# Fitting a helical minibinder to a Halolactibacillus flagellar protein

How can a small protein grip a surface on which hydrophobic side chains are scattered among polar and charged ones? Covering the hydrophobic groups can favor binding, but every polar group covered with them loses water and needs a new partner. This is the problem posed by the target, a flagellar protein from Halolactibacillus, at a site built from strands, loops and helices.

The target sequence: MGIDINPLPKQAMLPSTRQIKEPLKPSQTFQSVLQQKKSVLTLTKHAQERMVERNIVLNQEKWQSIATQVEKAKQKGITDSLVLTNEAALVVSAKNQTVITMMDRQEASEKIFTNINGTIIID

The starting binder, 63 residues long, which meets the site with two helices: SSDILEEIQREIDELQERLDELIDIMNDPDASDSERRAAQKEFRKILRQMNELFDLQEEVMSS

Co-folded model of the target and the binder:
């Protein structure tokens, strides 16, 4: 049910929601705000699915803060970063400004991330 | 070509699933220290591979 063919870009859904950034973009306002702030942050299909599965909701202000801090990490040469918020932990490629996966904060509290070369905390 | 992009995405998807497994292994109280260390090493390798695939994906889309 959740991996439906219906509204999504092309045929398809099942693995093919991959090039989704353009077709039925989640929100023009969200995309527009990020570009206006000179920070671009992309979510992989996997990260989007995790966000829905875990019912993680981050408001626009937090997404902007994450994107800004990830940009700063990239400028410092950090390739991968853990982003911690009250709602979630995100594994992010700072180099590519892409959210690789995420988990809710309860799930993350039991985990250790030792091979990520940057940590960003956003309240 | 769209065939190349689809193959890149398939590889990314596989690495993402492995990454989640490695996170679980690194934090499994029943895993041995040796298993956890191996998982940590593979986790770093997966992150590098994913960054290379993201770079390739960008290059293909811009060409």
């Amino acid at each position: 049910m959740g991996i439906d063919i219906n509204p999504l870009p092309k045929q398809a859904m099942l693995p093919s929601t991959r090039q989704i950034k353009e077709p039925l973009k989640p929100s023009q306002t969200f995309q527009s705000v990020l570009q206006q702030k000179k920070s671009v942050l992309t979510l992989t299909k996997h990260a989007q699915e995790r966000m829905v599965e875990r019912n993680i909701v981050l408001n626009q202000e937090k997404w902007q803060s994450i994107a800004t801090q990830v940009e700063k990490a990239k400028q410092k040469g950090i390739t991968d970063s853990l982003v911690l918020t009250n709602e979630a932990a995100l594994v992010v490629s700072a180099k590519n400004q892409t959210v690789i996966t995420m988990m809710d904060r309860q799930e993350a509290s039991e985990k250790i991330f030792t091979n990520i070369n940057g940590t960003i905390i956003i309240d | 070509s769209s065939d190349i992009l689809e193959e890149i995405q398939r590889e990314i998807d596989e690495l993402q699933e492995r990454l989640d497994e490695l996170i679980d292994i690194m934090n499994d109280p029943d895993a041995s220290d040796s298993e956890r260390r191996a998982a940590q090493k593979e986790f770093r390798k997966i992150l590098r591979q994913m960054n290379e695939l993201f770079d390739l994906q960008e290059e293909v889309m811009s060409s």

All structures and effects here come from computer prediction, and no binding has been measured. Each design makes a single mutation in the parent, the best binder up to that point.

## 1. Position 27

Does serine in place of Asn27 make the binder hold the target more tightly or more loosely? More tightly, the prediction says, and this design becomes the parent.

Asparagine, on the first helix, rests against the target's Ile112. The smaller serine hydrogen-bonds to that residue's backbone and lies against target Lys111. Elsewhere, binder Gln40 gains contact with target Thr114, while binder Phe43 leaves target Ile116. A short polar side chain seems well suited to reaching this loop's backbone.

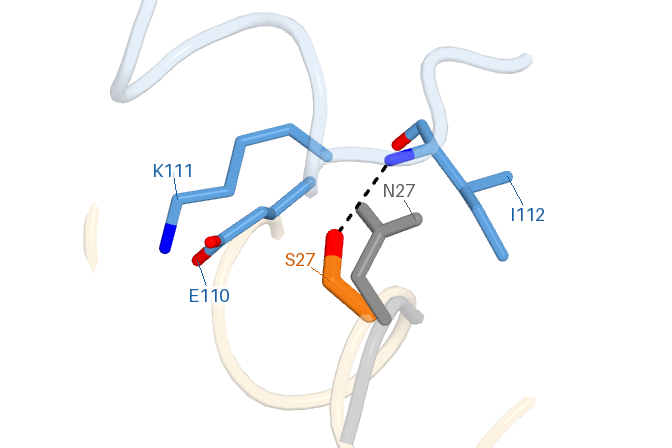
Serine (orange) in place of Asn27 (gray), with target residues Glu110, Lys111 and Ile112 in blue. Throughout, dashed lines are the polar contacts of just the one model drawn; the text goes by what most predictions agree on, which may be fewer bonds.

## 2. Position 54

What becomes of binding with methionine in place of Phe54? It is predicted to be impaired, so phenylalanine stays.

From the second helix, the ring spreads across the target's Thr44, Ser93, Asn96, Thr98 and Ile100. Methionine reaches only Asn96 and Thr98. Although also hydrophobic, its narrow, flexible chain probably cannot cover the same surface.

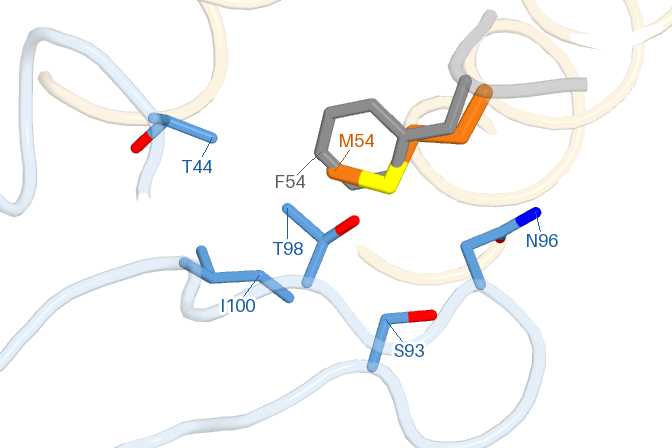
Methionine in place of Phe54, with target Thr44, Ser93, Asn96, Thr98 and Ile100.

## 3. Position 2

How does tyrosine in place of Ser2 affect the favorability of binding? The computed favorability goes up, and tyrosine is carried forward.

Neither residue, at the start of the first helix, keeps in touch with the target. Farther away, binder Asp20 gains a hydrogen bond to target Thr101, and binder Leu47 meets target Asn115. The contacts do not explain how so remote a mutation has this effect.

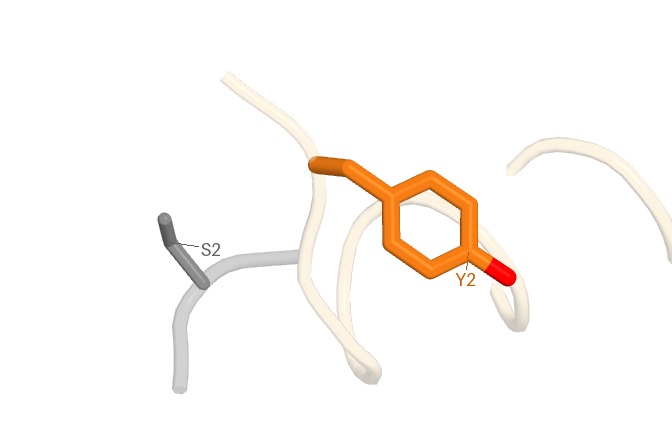
Tyrosine in place of Ser2, with the old binder laid onto the new pose and no target residue near enough to draw.

## 4. Position 47

Is phenylalanine in place of Leu47 affinity-enhancing, affinity-reducing or neutral? It is predicted to be strongly affinity-reducing, and leucine stays.

Leucine, on the second helix, sits against the target's Asp80 and Asn115. With phenylalanine, no reliable arrangement of the complex emerges, so its contacts cannot be read. The rigid ring may be too bulky for this space.

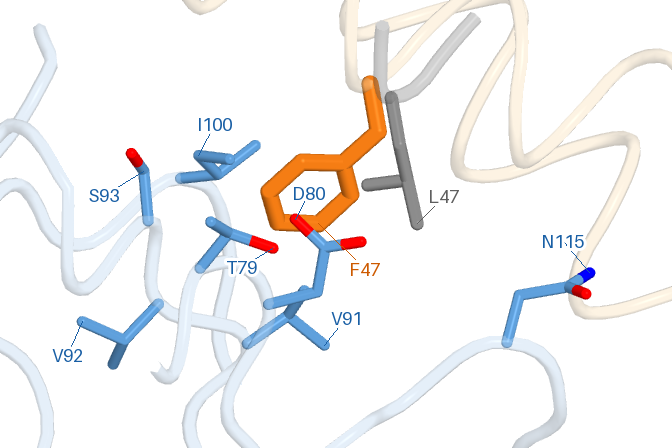
Phenylalanine in place of Leu47, with target residues including Asp80, Val91, Ile100 and Asn115.

## 5. Position 26

Does leucine in place of Met26 improve the fit to the target? No, modelled binding worsens, and the parent keeps methionine.

Methionine, on the first helix, lies against the target's Thr114. Leucine keeps that contact and adds target Ile112, so the contacts alone do not account for the decline. Touching more of the target is not necessarily a gain.

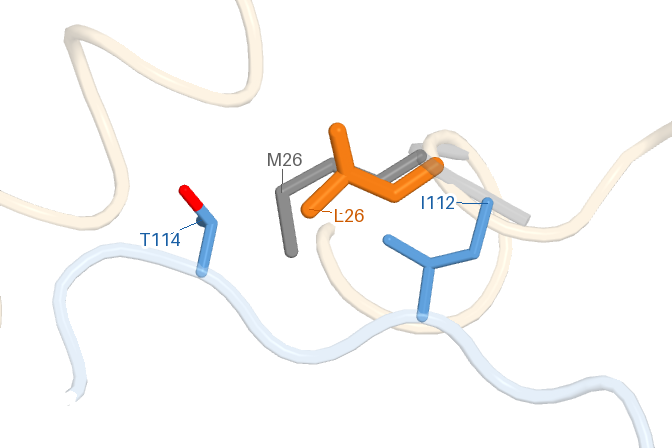
Leucine in place of Met26, beside target Ile112 and Thr114.

## 6. Position 54

With tyrosine in place of Phe54, is binding tighter or looser than the parent's? It is expected to be much looser, and the mutation is dropped.

The parent's ring fits among the target's Thr44, Ser93, Asn96, Thr98 and Ile100. Tyrosine adds only a hydroxyl, yet the binder can no longer be placed with confidence. That group may lack room, or be buried without a suitable partner.

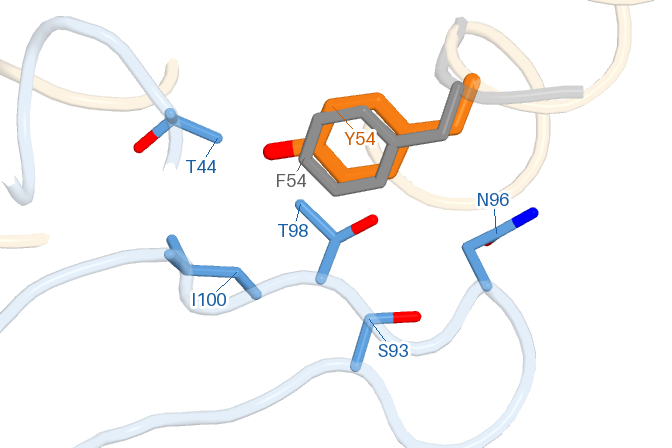
Tyrosine in place of Phe54, with target Thr44, Ser93, Asn96, Thr98 and Ile100.

## 7. Position 20

How does binding fare with leucine in place of Asp20? It is severely impaired in the prediction, so aspartate stays.

From the first helix, aspartate hydrogen-bonds to the target's His46 and Thr101 and forms a salt bridge with its Arg50. Leucine can make none of these bonds and only grazes those residues. Binder Gln16, Met26 and Leu47 also lose contacts, although Phe43 regains target Ile116. The likely cost is stripping a polar cluster of its charged partner.

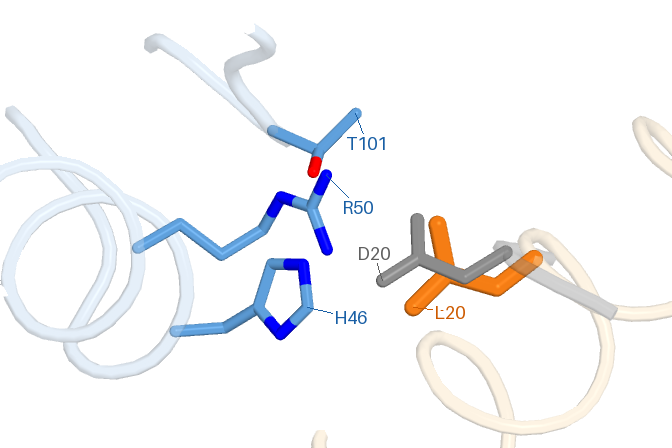
Leucine in place of Asp20, with target His46, Arg50 and Thr101.

## 8. Position 7

Does arginine in place of Glu7 make binding more or less favorable? Computed binding is essentially unaffected, and the parent is kept.

Neither side chain, early in the first helix, makes lasting contact with the target. Even a charge reversal appears to matter little here.

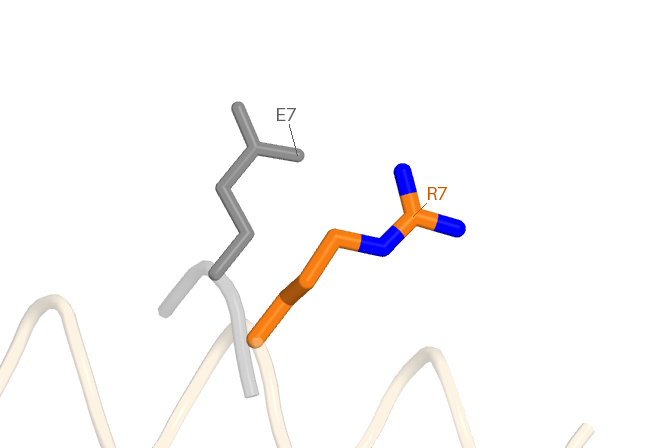
Arginine in place of Glu7, with no target residue close enough to draw.

## 9. Position 27

Does alanine in place of Ser27 raise affinity, lower it or leave it alone? It lowers the predicted affinity, and serine remains.

Without the hydroxyl, the hydrogen bond to the backbone of target Ile112 disappears, as does the contact with target Lys111. Alanine merely brushes the loop, and binder Asp20, Met26 and Gln40 lose interactions too. Since serine outperforms both asparagine and alanine, its advantage probably combines small size with hydrogen bonding.

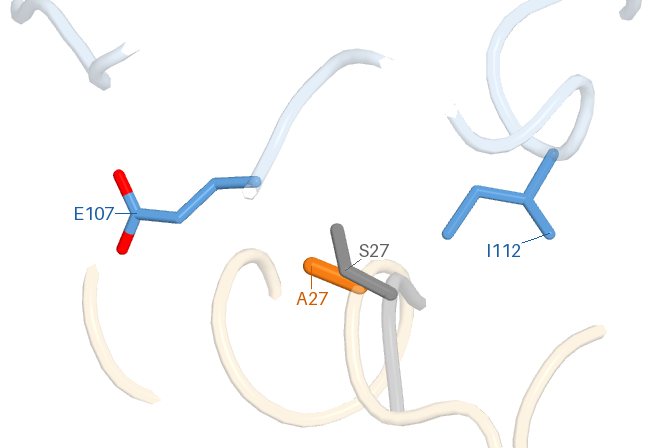
Alanine in place of Ser27 near target Glu107 and Ile112, with the old binder laid onto the new pose.

## 10. Position 54

Does alanine in place of Phe54 make the surfaces more complementary? No, predicted binding is far worse, and phenylalanine is retained.

The binder has no dependable placement on the target. A methyl group would leave bare most of the patch the ring covers, from target Thr44 to Ile100, presumably removing an anchor of the interface.

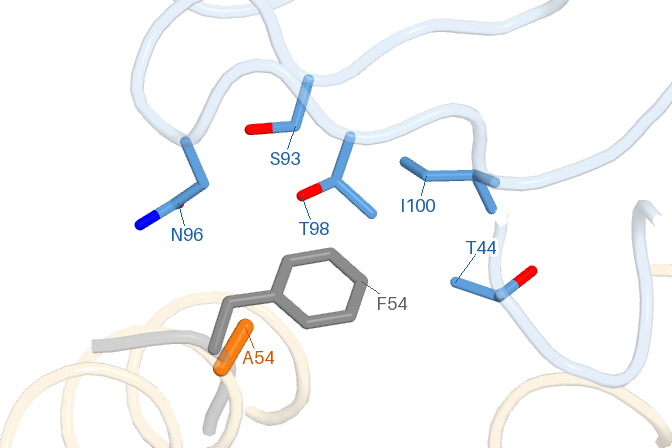
Alanine in place of Phe54, laid onto the earlier pose beside target Thr44, Ser93, Asn96, Thr98 and Ile100.

## 11. Position 47

Does methionine in place of Leu47 tighten or loosen binding? It loosens binding in the model, so the parent stands.

Methionine keeps the contact with target Asp80 and reaches Val91 and Ile100, but leaves Asn115. The backbone of binder Gln40 also loses its hydrogen bond to that asparagine. Together with the phenylalanine result, this suggests that leucine's compact, branched shape matters beyond its hydrophobicity.

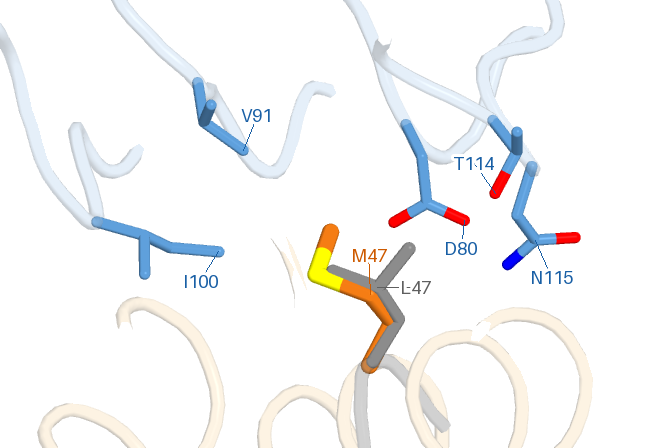
Methionine in place of Leu47, with target Asp80, Val91, Ile100, Thr114 and Asn115.

## 12. Position 23

What is the effect of phenylalanine in place of Ile23? Predicted binding is greatly impaired, and isoleucine stays.

Isoleucine, on the first helix, nestles against the target's Lys111 and Phe113. The ring instead meets target Val91, Thr101 and Met103, and the binder settles differently. Binder Ser27 loses its bond to the loop backbone, and Met26 and Gln40 come off target Thr114. The new hydrophobic contacts apparently cannot repay the loosened hold on the loop.

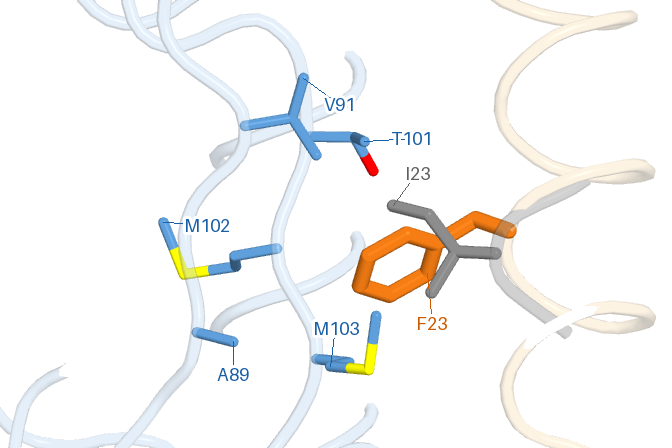
Phenylalanine in place of Ile23 near target Val91, Thr101 and Met103, with the old binder laid onto the new pose.

## 13. Position 54

How favorable is binding with lysine in place of Phe54? Its computed favorability falls steeply, and the mutation is set aside.

No trustworthy complex is predicted. Lysine would bring a slender, charged chain to the uncharged patch around target Thr98 and Ile100. The substitutions here all point to a need for a broad, flat, nonpolar side chain.

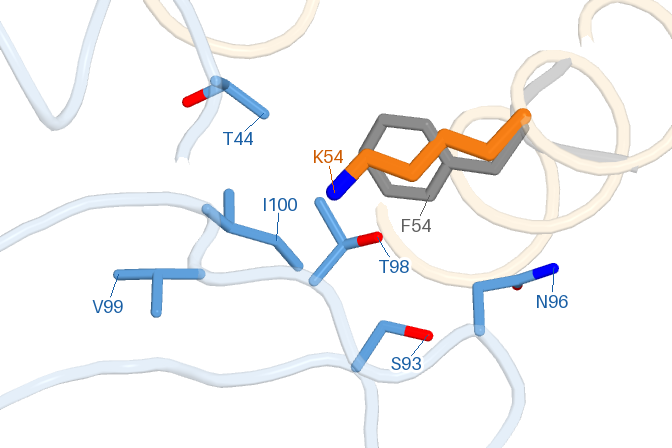
Lysine in place of Phe54, laid onto the earlier pose beside target residues including Thr44, Asn96, Thr98 and Ile100.

## 14. Position 23

Is glutamate in place of Ile23 helpful, harmful or neutral for affinity? It is predicted to be very harmful, so isoleucine is kept.

Glutamate abandons target Lys111 and Phe113 to hydrogen-bond with His46 and Thr101 and form a salt bridge with Arg50. These are the partners of binder Asp20, which loses its hydrogen bonds as the binder moves. Binder Gln16 also loses its bond to the backbone of target Ile100. Despite new bonds from binder Asp24 and Ser27, the mutation seems to trade a good nonpolar fit for competition within the polar cluster.

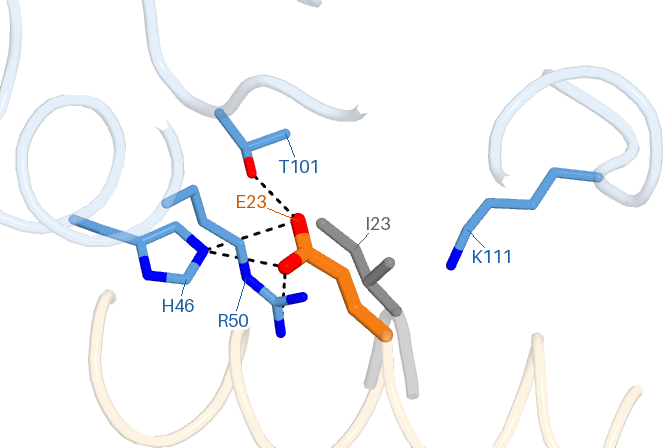
Glutamate in place of Ile23 near target His46, Arg50, Thr101 and Lys111, with the old binder laid onto the new pose.

## 15. Position 55

Does proline in place of Asp55 improve the match with the target? Yes, modelled binding improves, and this design becomes the parent.

Aspartate, late in the second helix, forms a salt bridge with target Lys95 and a hydrogen bond with Asn96. Proline gives up both and rests against Asn96, while binder Asn51 gains hydrogen bonds to that residue, including through its backbone. Proline often disrupts helices because it has no backbone NH. Here that may free the carbonyl of Asn51, a turn earlier, to engage the target.

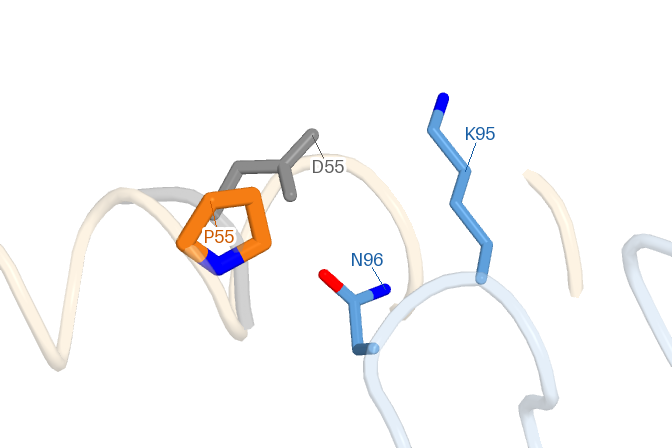
Proline in place of Asp55, beside target Lys95 and Asn96.

## 16. Position 13

Is binding tighter or looser with glutamate in place of Asp13? It is predicted to be tighter, and glutamate is carried forward.

Both residues form a salt bridge from the first helix to the target's Lys45, so no new contact explains the gain. Glutamate's longer reach or greater preference for helices may help.

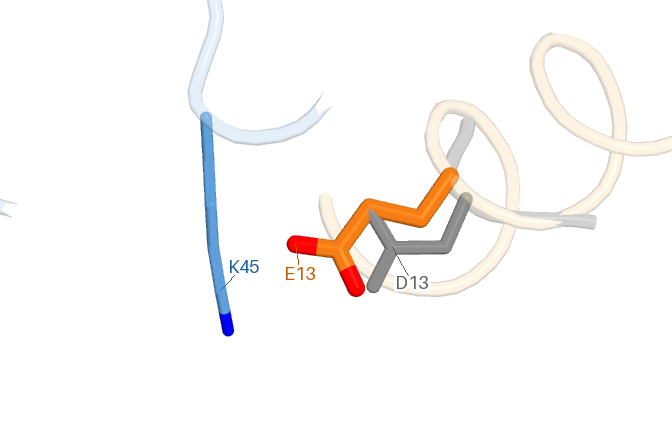
Glutamate in place of Asp13, with target Lys45.

## 17. Position 17

What happens to binding with arginine in place of Glu17? It is about unchanged in the prediction, and glutamate stays.

Either side chain only skims the target's His46 from the first helix. This position at the rim seems indifferent to the sign of its charge.

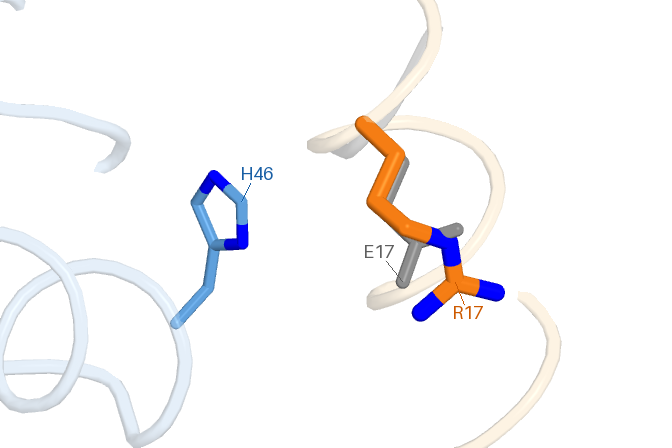
Arginine in place of Glu17, near target His46.

## 18. Position 19

How does isoleucine in place of Leu19 alter the favorability of binding? The computed value hardly moves, and leucine is retained.

Both isomers lie against the target's Ile100 from the first helix. Binder Leu47 loses touch with target Asn115, and binder Phe54 with target Thr44, at little apparent cost. Either branching pattern seems to serve.

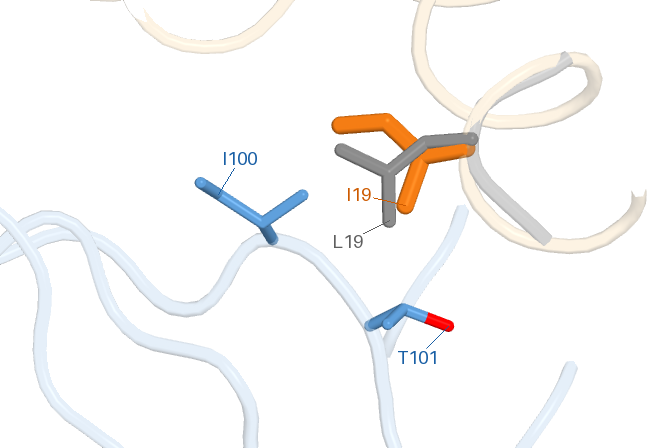
Isoleucine in place of Leu19, with target Ile100 and Thr101.

## What does this target want from a binder?

The best design carries tyrosine in place of Ser2, glutamate in place of Asp13, serine in place of Asn27 and proline in place of Asp55. It is predicted to bind far better than the starting design, with a confidently modelled interface.

Its sequence: SYDILEEIQREIEELQERLDELIDIMSDPDASDSERRAAQKEFRKILRQMNELFPLQEEVMSS

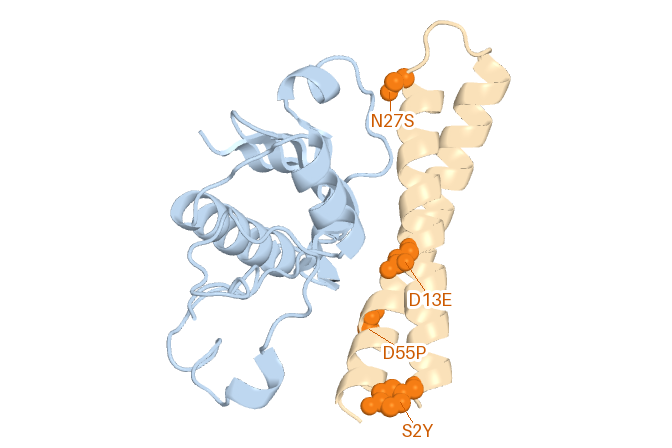
The final complex, with the target pale blue, the binder pale orange and side chains that differ from the start as orange spheres.

The predictions favor nonpolar side chains of particular shapes: Phe54 over the patch around target Thr98 and Ile100, Leu47 against target Asp80 and Asn115, and Ile23 against target Lys111 and Phe113. Methionine is preferred to leucine at position 26, while position 19 accepts leucine or isoleucine.

Around these, they favor well-placed polar groups: Asp20 facing target His46, Arg50 and Thr101, Glu13 paired with target Lys45, and Ser27 bonded to the backbone of target Ile112. Binder Gln16, Gln40 and Asn51 add hydrogen bonds, though their importance is untested. Pro55 appears to help Asn51 reach target Asn96, while the benefit of Tyr2 remains unexplained.

The predictions weigh against aromatic rings at positions 23 and 47, an acid at 23, a hydrophobic residue at 20, and a smaller, charged or hydroxyl-bearing replacement for Phe54. Charge reversal is tolerated at positions 7 and 17, which have little or no contact with the target.